The target was a dienelactone hydrolase domain-containing protein from Gammaproteobacteria.

Target sequence: MQHLVIVSDIFGLCAGFNRLAQDLAATAAVQMQLIDPYQGAAQHFADEQQAYAAYSAQCGHDIYAGQVLQALQTVLQPFELAIGFSAGASALWRALADIETSTVKQAVLFYPGQIHRHLFVTPQVPTQIIFGASEPHFALADICAQLQQKPGVGAVATPFAHGFMNPASQAFNATGYYHHSAELQQLLR

Starting minibinder sequence: MPDLTLAELEAKAYRYFRSGDDDEFDRTMERIYELLVSSGETEAAERYARMGELQRRANREDDDSY

A model of the two together, with the target as the first chain:
Amino acid sequence: MQHLVIVSDIFGLCAGFNRLAQDLAATAAVQMQLIDPYQGAAQHFADEQQAYAAYSAQCGHDIYAGQVLQALQTVLQPFELAIGFSAGASALWRALADIETSTVKQAVLFYPGQIHRHLFVTPQVPTQIIFGASEPHFALADICAQLQQKPGVGAVATPFAHGFMNPASQAFNATGYYHHSAELQQLLR
Amino acid sequence: MPDLTLAELEAKAYRYFRSGDDDEFDRTMERIYELLVSSGETEAAERYARMGELQRRANREDDDSY
Repeated sequence: MQHLVIVSDIFGLCAGFNRLAQDLAATAAVQMQLIDPYQGAAQHFADEQQAYAAYSAQCGHDIYAGQVLQALQTVLQPFELAIGFSAGASALWRALADIETSTVKQAVLFYPGQIHRHLFVTPQVPTQIIFGASEPHFALADICAQLQQKPGVGAVATPFAHGFMNPASQAFNATGYYHHSAELQQLLR
Repeated sequence: MPDLTLAELEAKAYRYFRSGDDDEFDRTMERIYELLVSSGETEAAERYARMGELQRRANREDDDSY
């Protein structure tokens, strides 16, 4: 039985996020913990603008990072894999600096949009960062160059837009989703 | 005054960054730069200076990224 934690993007617990969780569980015996910014309440946002307004009003980046850290510190068994998306990836990045090395075996972060504000973080565990093609608030090449110098950290760009892994996003891309879901499934074997 | 390792200086810089103590953060970053230069790690020193600049720029900007 493998333990997996997934930290949602600003859409929270939505159909797209549940579909991803189901797809990851299909290839291995996994026990999942789902972390979202809305206290477990299911969400049905129409777009990123609506989701971000709710995220900002009900949570925010600092609260979300604290919630992720607390969740990682209160479990009795280590996670084989921690995955974060968008705002959840940034929250997980921040939390990974403050955990014991035995808490999470490895982490994968998709398009962390706030990571440029937290370049000083060094995660305690192997961490792979998968960016989209660009981010509006930082030059990806500069940020990747800094991240790649950190011990145990990899960073790559993809041709897909920020949000490509969630069908609720206007940026959703089925080719990117299929490819990266398969890579995640291989880490669980 | 004991000499701090790179790892110890990085931990101090992180704590000052988290607490918003910009003066102590900048002072600690200077110590990291000086340590790396004094040990012949000029390329690493320049990367730390660049990281500090990127961090300060990010701190000055409002953004709505997620």

All structures and binding outcomes described here were computed, and none was measured.

## Round 1: L54Y+D63R+D64S

In the starting binder, L54 on helix 3 rested against target L119. In the C-terminal tail, D63 formed a salt bridge with target R117, hydrogen-bonded to Q114 and H116 and touched H137, while D64 contacted target Y52 and H137.

The three replacements ranked lower than the start and were discarded. No reliable pose emerged, though placing an arginine where an aspartate had paired with target R117 plausibly introduced repulsion.

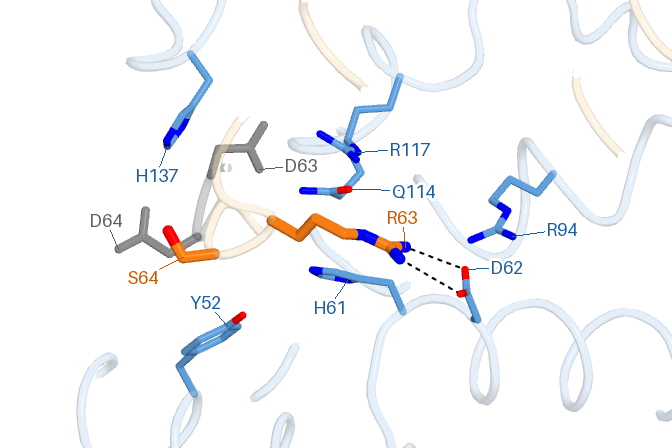
D63R+D64S near target Y52, Q114, R117 and H137, with old side chains gray, new ones orange and target residues blue. Only one of the repeated predictions is pictured each time, with dashes for its possible hydrogen bonds; the text goes by what most predictions agree on, which may be fewer bonds.

## Round 2: F17E+R47Q+R50E

Binder F17, on helix 1, lay against target H118. On helix 3, R47 touched target Q149 and made a backbone hydrogen bond to Q146, and R50 paired with target D142.

Predicted binding was essentially unchanged, so the start was retained. E17 hydrogen-bonded to target H118 and Q47 preserved the backbone bond, but E50 only grazed target Q146. Gains and losses may have cancelled, or these side chains may have mattered little.

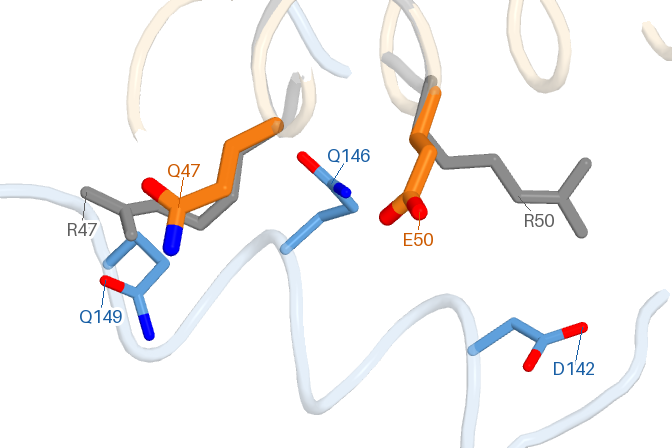
R47Q+R50E beside target D142, Q146 and Q149.

## Round 3: Y14K

The ring of binder Y14, on helix 1, sat against target A97, F120 and V121. With lysine there, the design ranked about level with the start and was not adopted. K14 kept only the contact with target F120, which suggested that the other two contributed little in this setting.

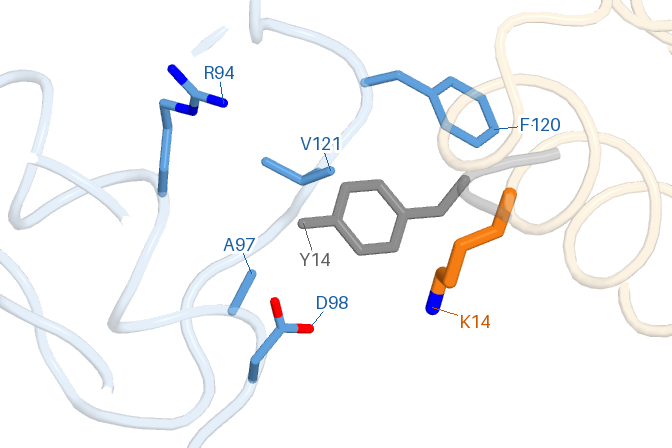
Y14K with target A97, D98, F120 and V121.

## Round 4: Q55M

From helix 3, binder Q55 hydrogen-bonded to the backbone of target R117 and L119. Methionine was predicted to boost binding greatly, and this became the best design so far.

M55 nestled against target L119 and F120. Binder Y48 also reached F120, and Y14 gained a hydrogen bond to target H118, although several contacts disappeared, including the salt bridge from binder R18 to target D98. A flexible nonpolar side chain probably suited this greasy patch better than an amide, whose hydrogen bonds must repay the cost of shedding water.

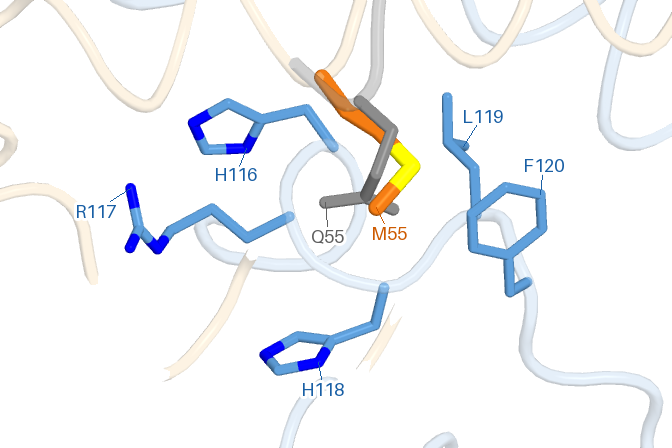
Q55M alongside target R117, L119 and F120.

## Round 5: E10D+R18L+M29R

Binder E10 on helix 1 and M29 on helix 2 both touched target F120, while R18 on helix 1 sat near the like charge of target R94. The combination was computed to be strongly unfavorable relative to the Q55M design and was dropped.

D10 scarcely reached target F120, L18 brushed target H118, and R29 still lay against F120. A shorter side chain and a new charge around that ring may have outweighed any relief of repulsion, but the effects were not separated.

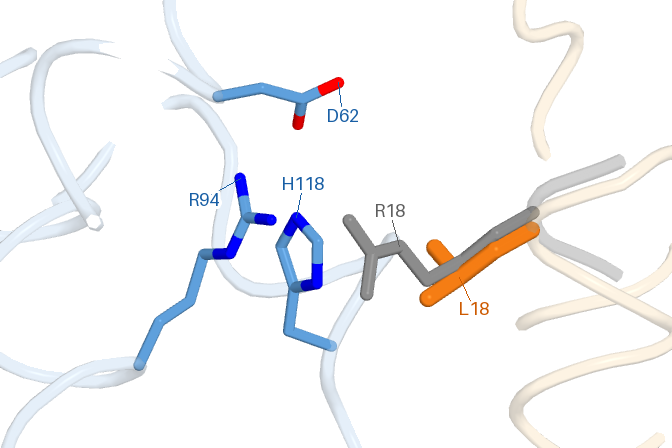
R18L near target D62, R94 and H118.

## Round 6: F17E

In the best design so far, binder F17 leaned on target R117. Replacing it with glutamate made no appreciable difference to the ranking, and the change was not kept.

E17 formed a salt bridge with target R117, and binder Y14 moved its hydrogen bond from target H118 to the backbone of F120. The charge pair was apparently worth about as much as the aromatic contact it displaced.

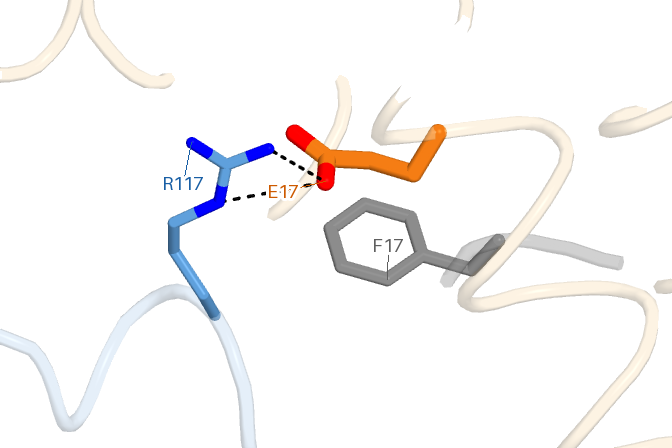
F17E next to target R117.

## Round 7: M51A+M55Q+D63M

Both helix 3 methionines covered target L119 and F120, with M51 also reaching Q146. Binder D63 engaged target H116 and H137. This variant ranked far lower and was set aside.

A51 touched only target F120. Q55 bonded to the target backbone again while still contacting L119 and F120, and M63 lay against target R117. Given round 4, the return to glutamine probably explained part of the loss, and the other replacements may have added to it.

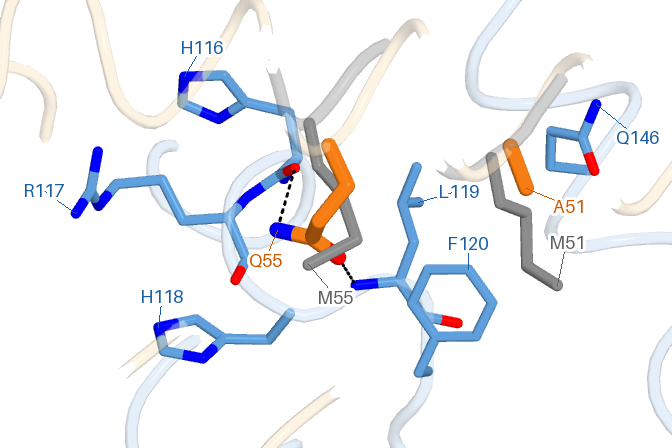
M51A+M55Q facing target R117, L119, F120 and Q146.

## Round 8: R47Q

Binder R47 lay along target Q149. Glutamine in its place was predicted to impair binding, so the Q55M design stood. Q47 still touched target Q149, while binder D63 lost its contact with target H137 and binder F25 gained one with target F120. These small shifts did not clearly explain the result.

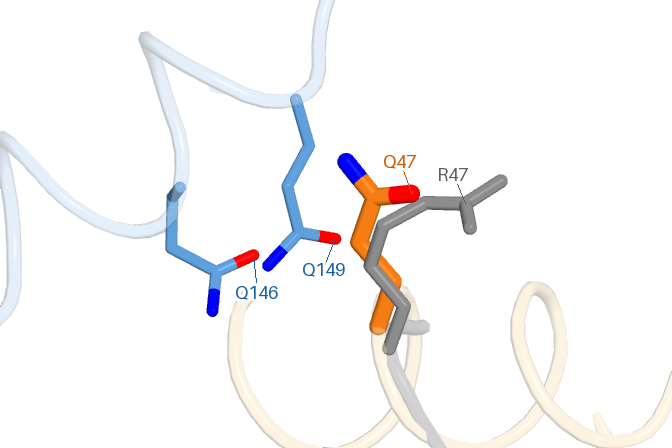
R47Q with target Q146 and Q149.

## Round 9: E10Y+R50N+M51T

Binder E10 bordered target F120, R50 formed a salt bridge with target D142, and M51 spanned target L119, F120 and Q146. Together the replacements were predicted to diminish binding sharply, and none was carried forward.

The complex could not be modelled with confidence. Short, polar threonine was conceivably a poor cover for the hydrophobic patch, but either of the other changes could have contributed.

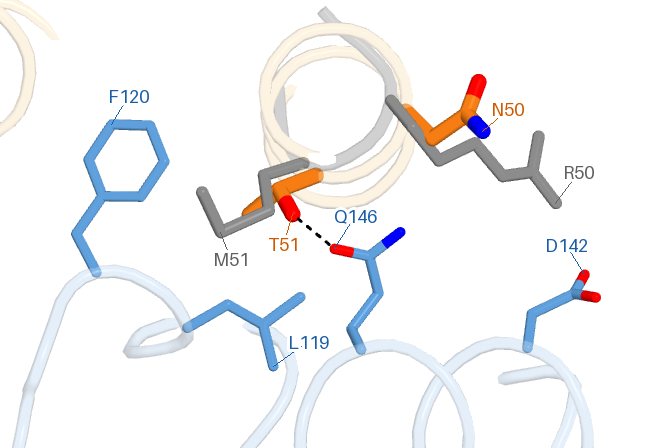
R50N+M51T near target L119, F120, D142 and Q146.

## Round 10: Y48H+R50Y+L54W

All three positions lay on binder helix 3, where Y48 touched target F120, R50 paired with target D142, and L54 contacted target L119 and D142. The result ranked far lower than the best design so far and was rejected.

The pose was too uncertain for contacts to be assigned. Two bulky new rings on one helical face might have crowded the target surface.

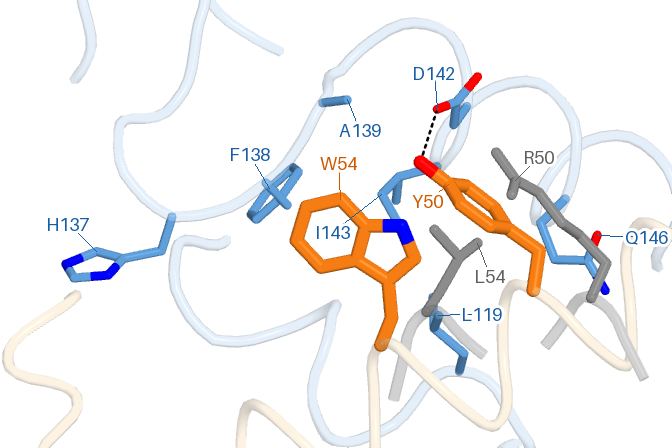
R50Y+L54W beside target L119, D142, I143 and Q146.

## Round 11: E10K+R50E+M55N

Before these replacements, binder E10 met target F120, R50 complemented the charge of target D142, and M55 covered target L119 and F120. The set was computed to be highly unfavorable and was not retained.

K10 hardly touched target F120, E50 put a negative charge near target D142, and N55 traded nonpolar packing for a hydrogen bond to the backbone of target L119. R50E had been tolerated within round 2, so losing the methionine seemed a likelier cause than repulsion alone.

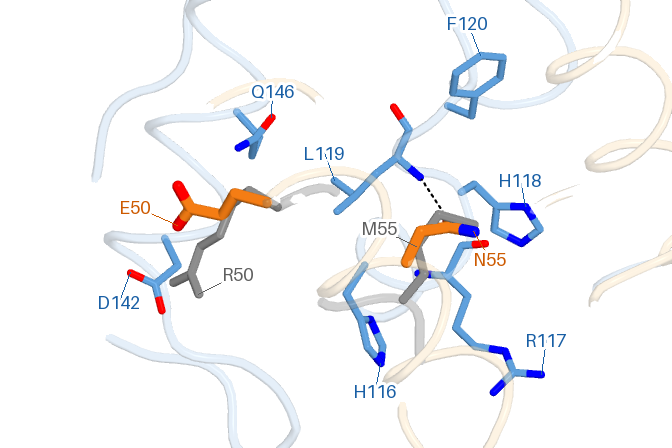
R50E+M55N with target L119, F120 and D142.

## Round 12: F17E+R47Q+E61Q

Binder F17 rested on target R117 and R47 on target Q149, whereas E61, in the tail, had no persistent partner. The trio was predicted to improve binding and joined Q55M in the best design so far.

E17 formed a salt bridge with target R117, while Q47 and Q61 made only glancing contacts. Binder N59 gained a backbone-to-backbone hydrogen bond with target H137, Y14 switched its bond to the backbone of target F120, and R50 lost its bridge to target D142. Alone, F17E had been neutral and R47Q unfavorable, so the gain presumably came from E61Q or from the combination, perhaps through a better-seated tail.

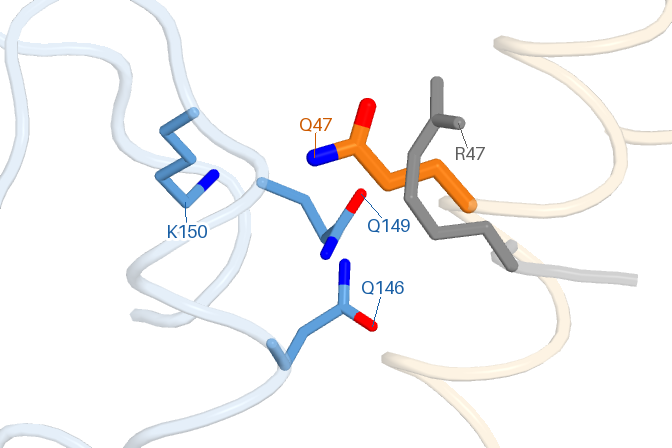
R47Q alongside target Q146, Q149 and K150.

## Round 13: Y14K

Binder Y14 now lay against target H118 and F120 and hydrogen-bonded to the F120 backbone. Lysine ranked far lower, and tyrosine stayed.

K14 touched target F120 and paired with target D98, but the salt bridges from binder E17 to target R117 and from binder R18 to target D62 were lost. The same replacement had been neutral in round 3. Tyrosine had apparently become more important as its contacts changed, a reminder that tolerance in one design need not transfer to another.

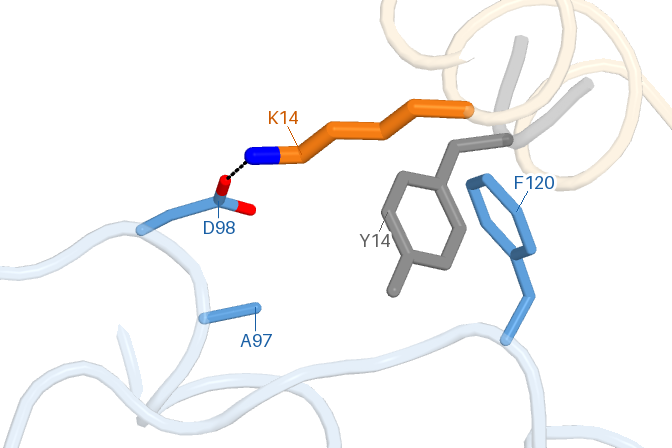
Y14K near target A97, D98 and F120, with the old binder laid onto the new pose.

## Round 14: D3G

Binder D3, in the N-terminal loop, had no lasting contact with the target. Glycine was computed to be neutral and was not adopted. It made no stable contact either, as expected for a position outside the interface.

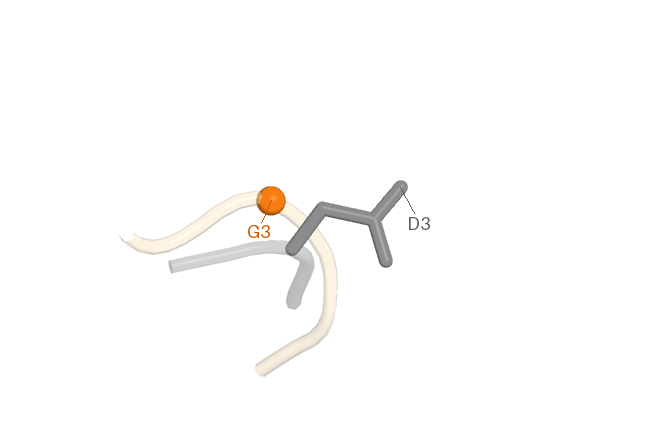
D3G, with no target residue close enough to be drawn.

## Round 15: M51L+A58S+D63E

Binder M51 touched target L119, F120 and Q146, and A58, just past helix 3, touched target H116. Binder D63 engaged target Q114, H116, R117 and H137. These replacements were predicted to diminish binding and were left behind.

L51 and S58 kept the same partners, but E63 exchanged the whole network for a backbone hydrogen bond to target Y52. Its extra methylene may have misplaced the carboxylate, although that change was not tested alone.

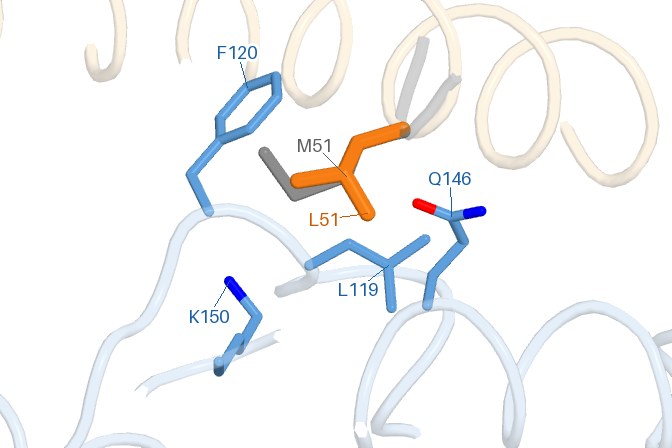
M51L facing target L119, F120, Q146 and K150.

## Round 16: I32L+S39R+N59Y

On binder helix 2, I32 and S39 had no regular target partners, whereas N59 in the tail lay against target H137 and shared a backbone hydrogen bond with it. The variant ranked lower, leaving the round 12 design in place.

L32 and R39 remained out of steady contact, and Y59 merely skimmed target R117. Losing the hold on target H137 was the likeliest cause, since even a backbone bond can depend on the side chain fitting.

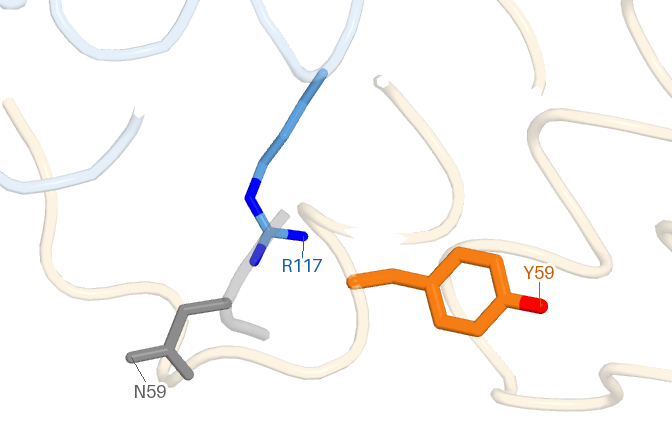
N59Y near target R117, with the old binder superimposed on the new pose.

## Round 17: M51I

Binder M51 stretched across target L119, F120 and Q146. Isoleucine was predicted to impair binding severely and was not kept.

I51 still met target L119 and F120 but no longer reached Q146, and binder M55 lost its contact with L119. Branching near the backbone probably disturbed how the two side chains fitted together. Variants containing alanine, threonine or leucine here had also ranked lower, consistent with a need for methionine's length and flexibility.

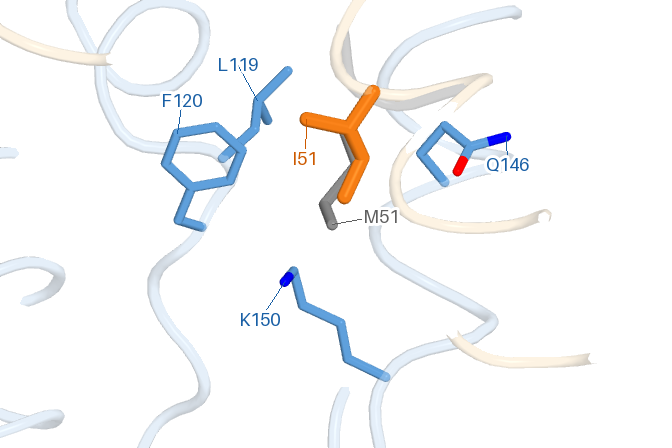
M51I beside target L119, F120, Q146 and K150.

## What the predictions favored

The best design overall came from round 12. It carried F17E+R47Q+Q55M+E61Q, ranked far higher than the start and had a confidently predicted interface.

Final sequence: MPDLTLAELEAKAYRYERSGDDDEFDRTMERIYELLVSSGETEAAEQYARMGELMRRANRQDDDSY

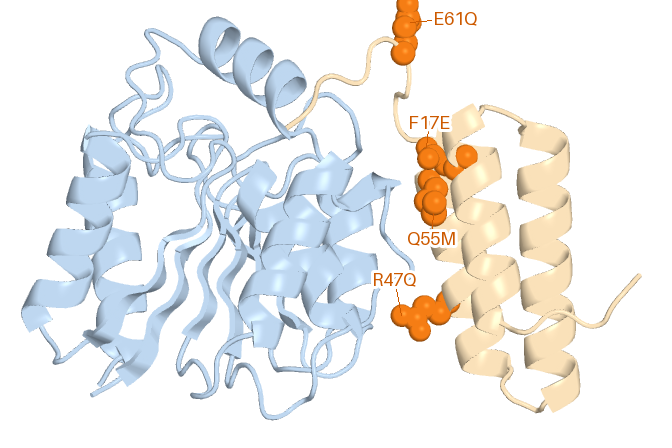
The whole final complex, with the target pale blue, the binder pale orange and side chains that differ from the start as orange spheres.

Above all, the predictions favored close nonpolar cover of target L119 and F120. The clearest evidence was for methionine at binder positions 51 and 55 and, in the final setting, tyrosine at 14. Binder E10, A13, M29 and Y48 completed the surroundings of target F120, while L54 covered target L119 and I143.

Beside that patch, the favored design used precise polar contacts. Binder D63 offered a short acidic side chain to target Q114, H116 and R117, and N59 held target H137, though both were changed only in combinations. Binder S65 and Y66 made extensive contacts but were never varied. Position 17 accepted either phenylalanine or glutamate against target R117, and the salt bridge from binder R50 appeared dispensable.

The predictions argued against isoleucine at binder position 51, a polar amide at 55, and lysine at 14 once tyrosine had settled against target H118 and F120. Less directly, they discouraged bulky rings at 54 and 59 and any replacement of D63. A new salt bridge alone was no assurance of better predicted binding, and the largest computed gain came from fitting a flexible nonpolar side chain to the target's hydrophobic patch.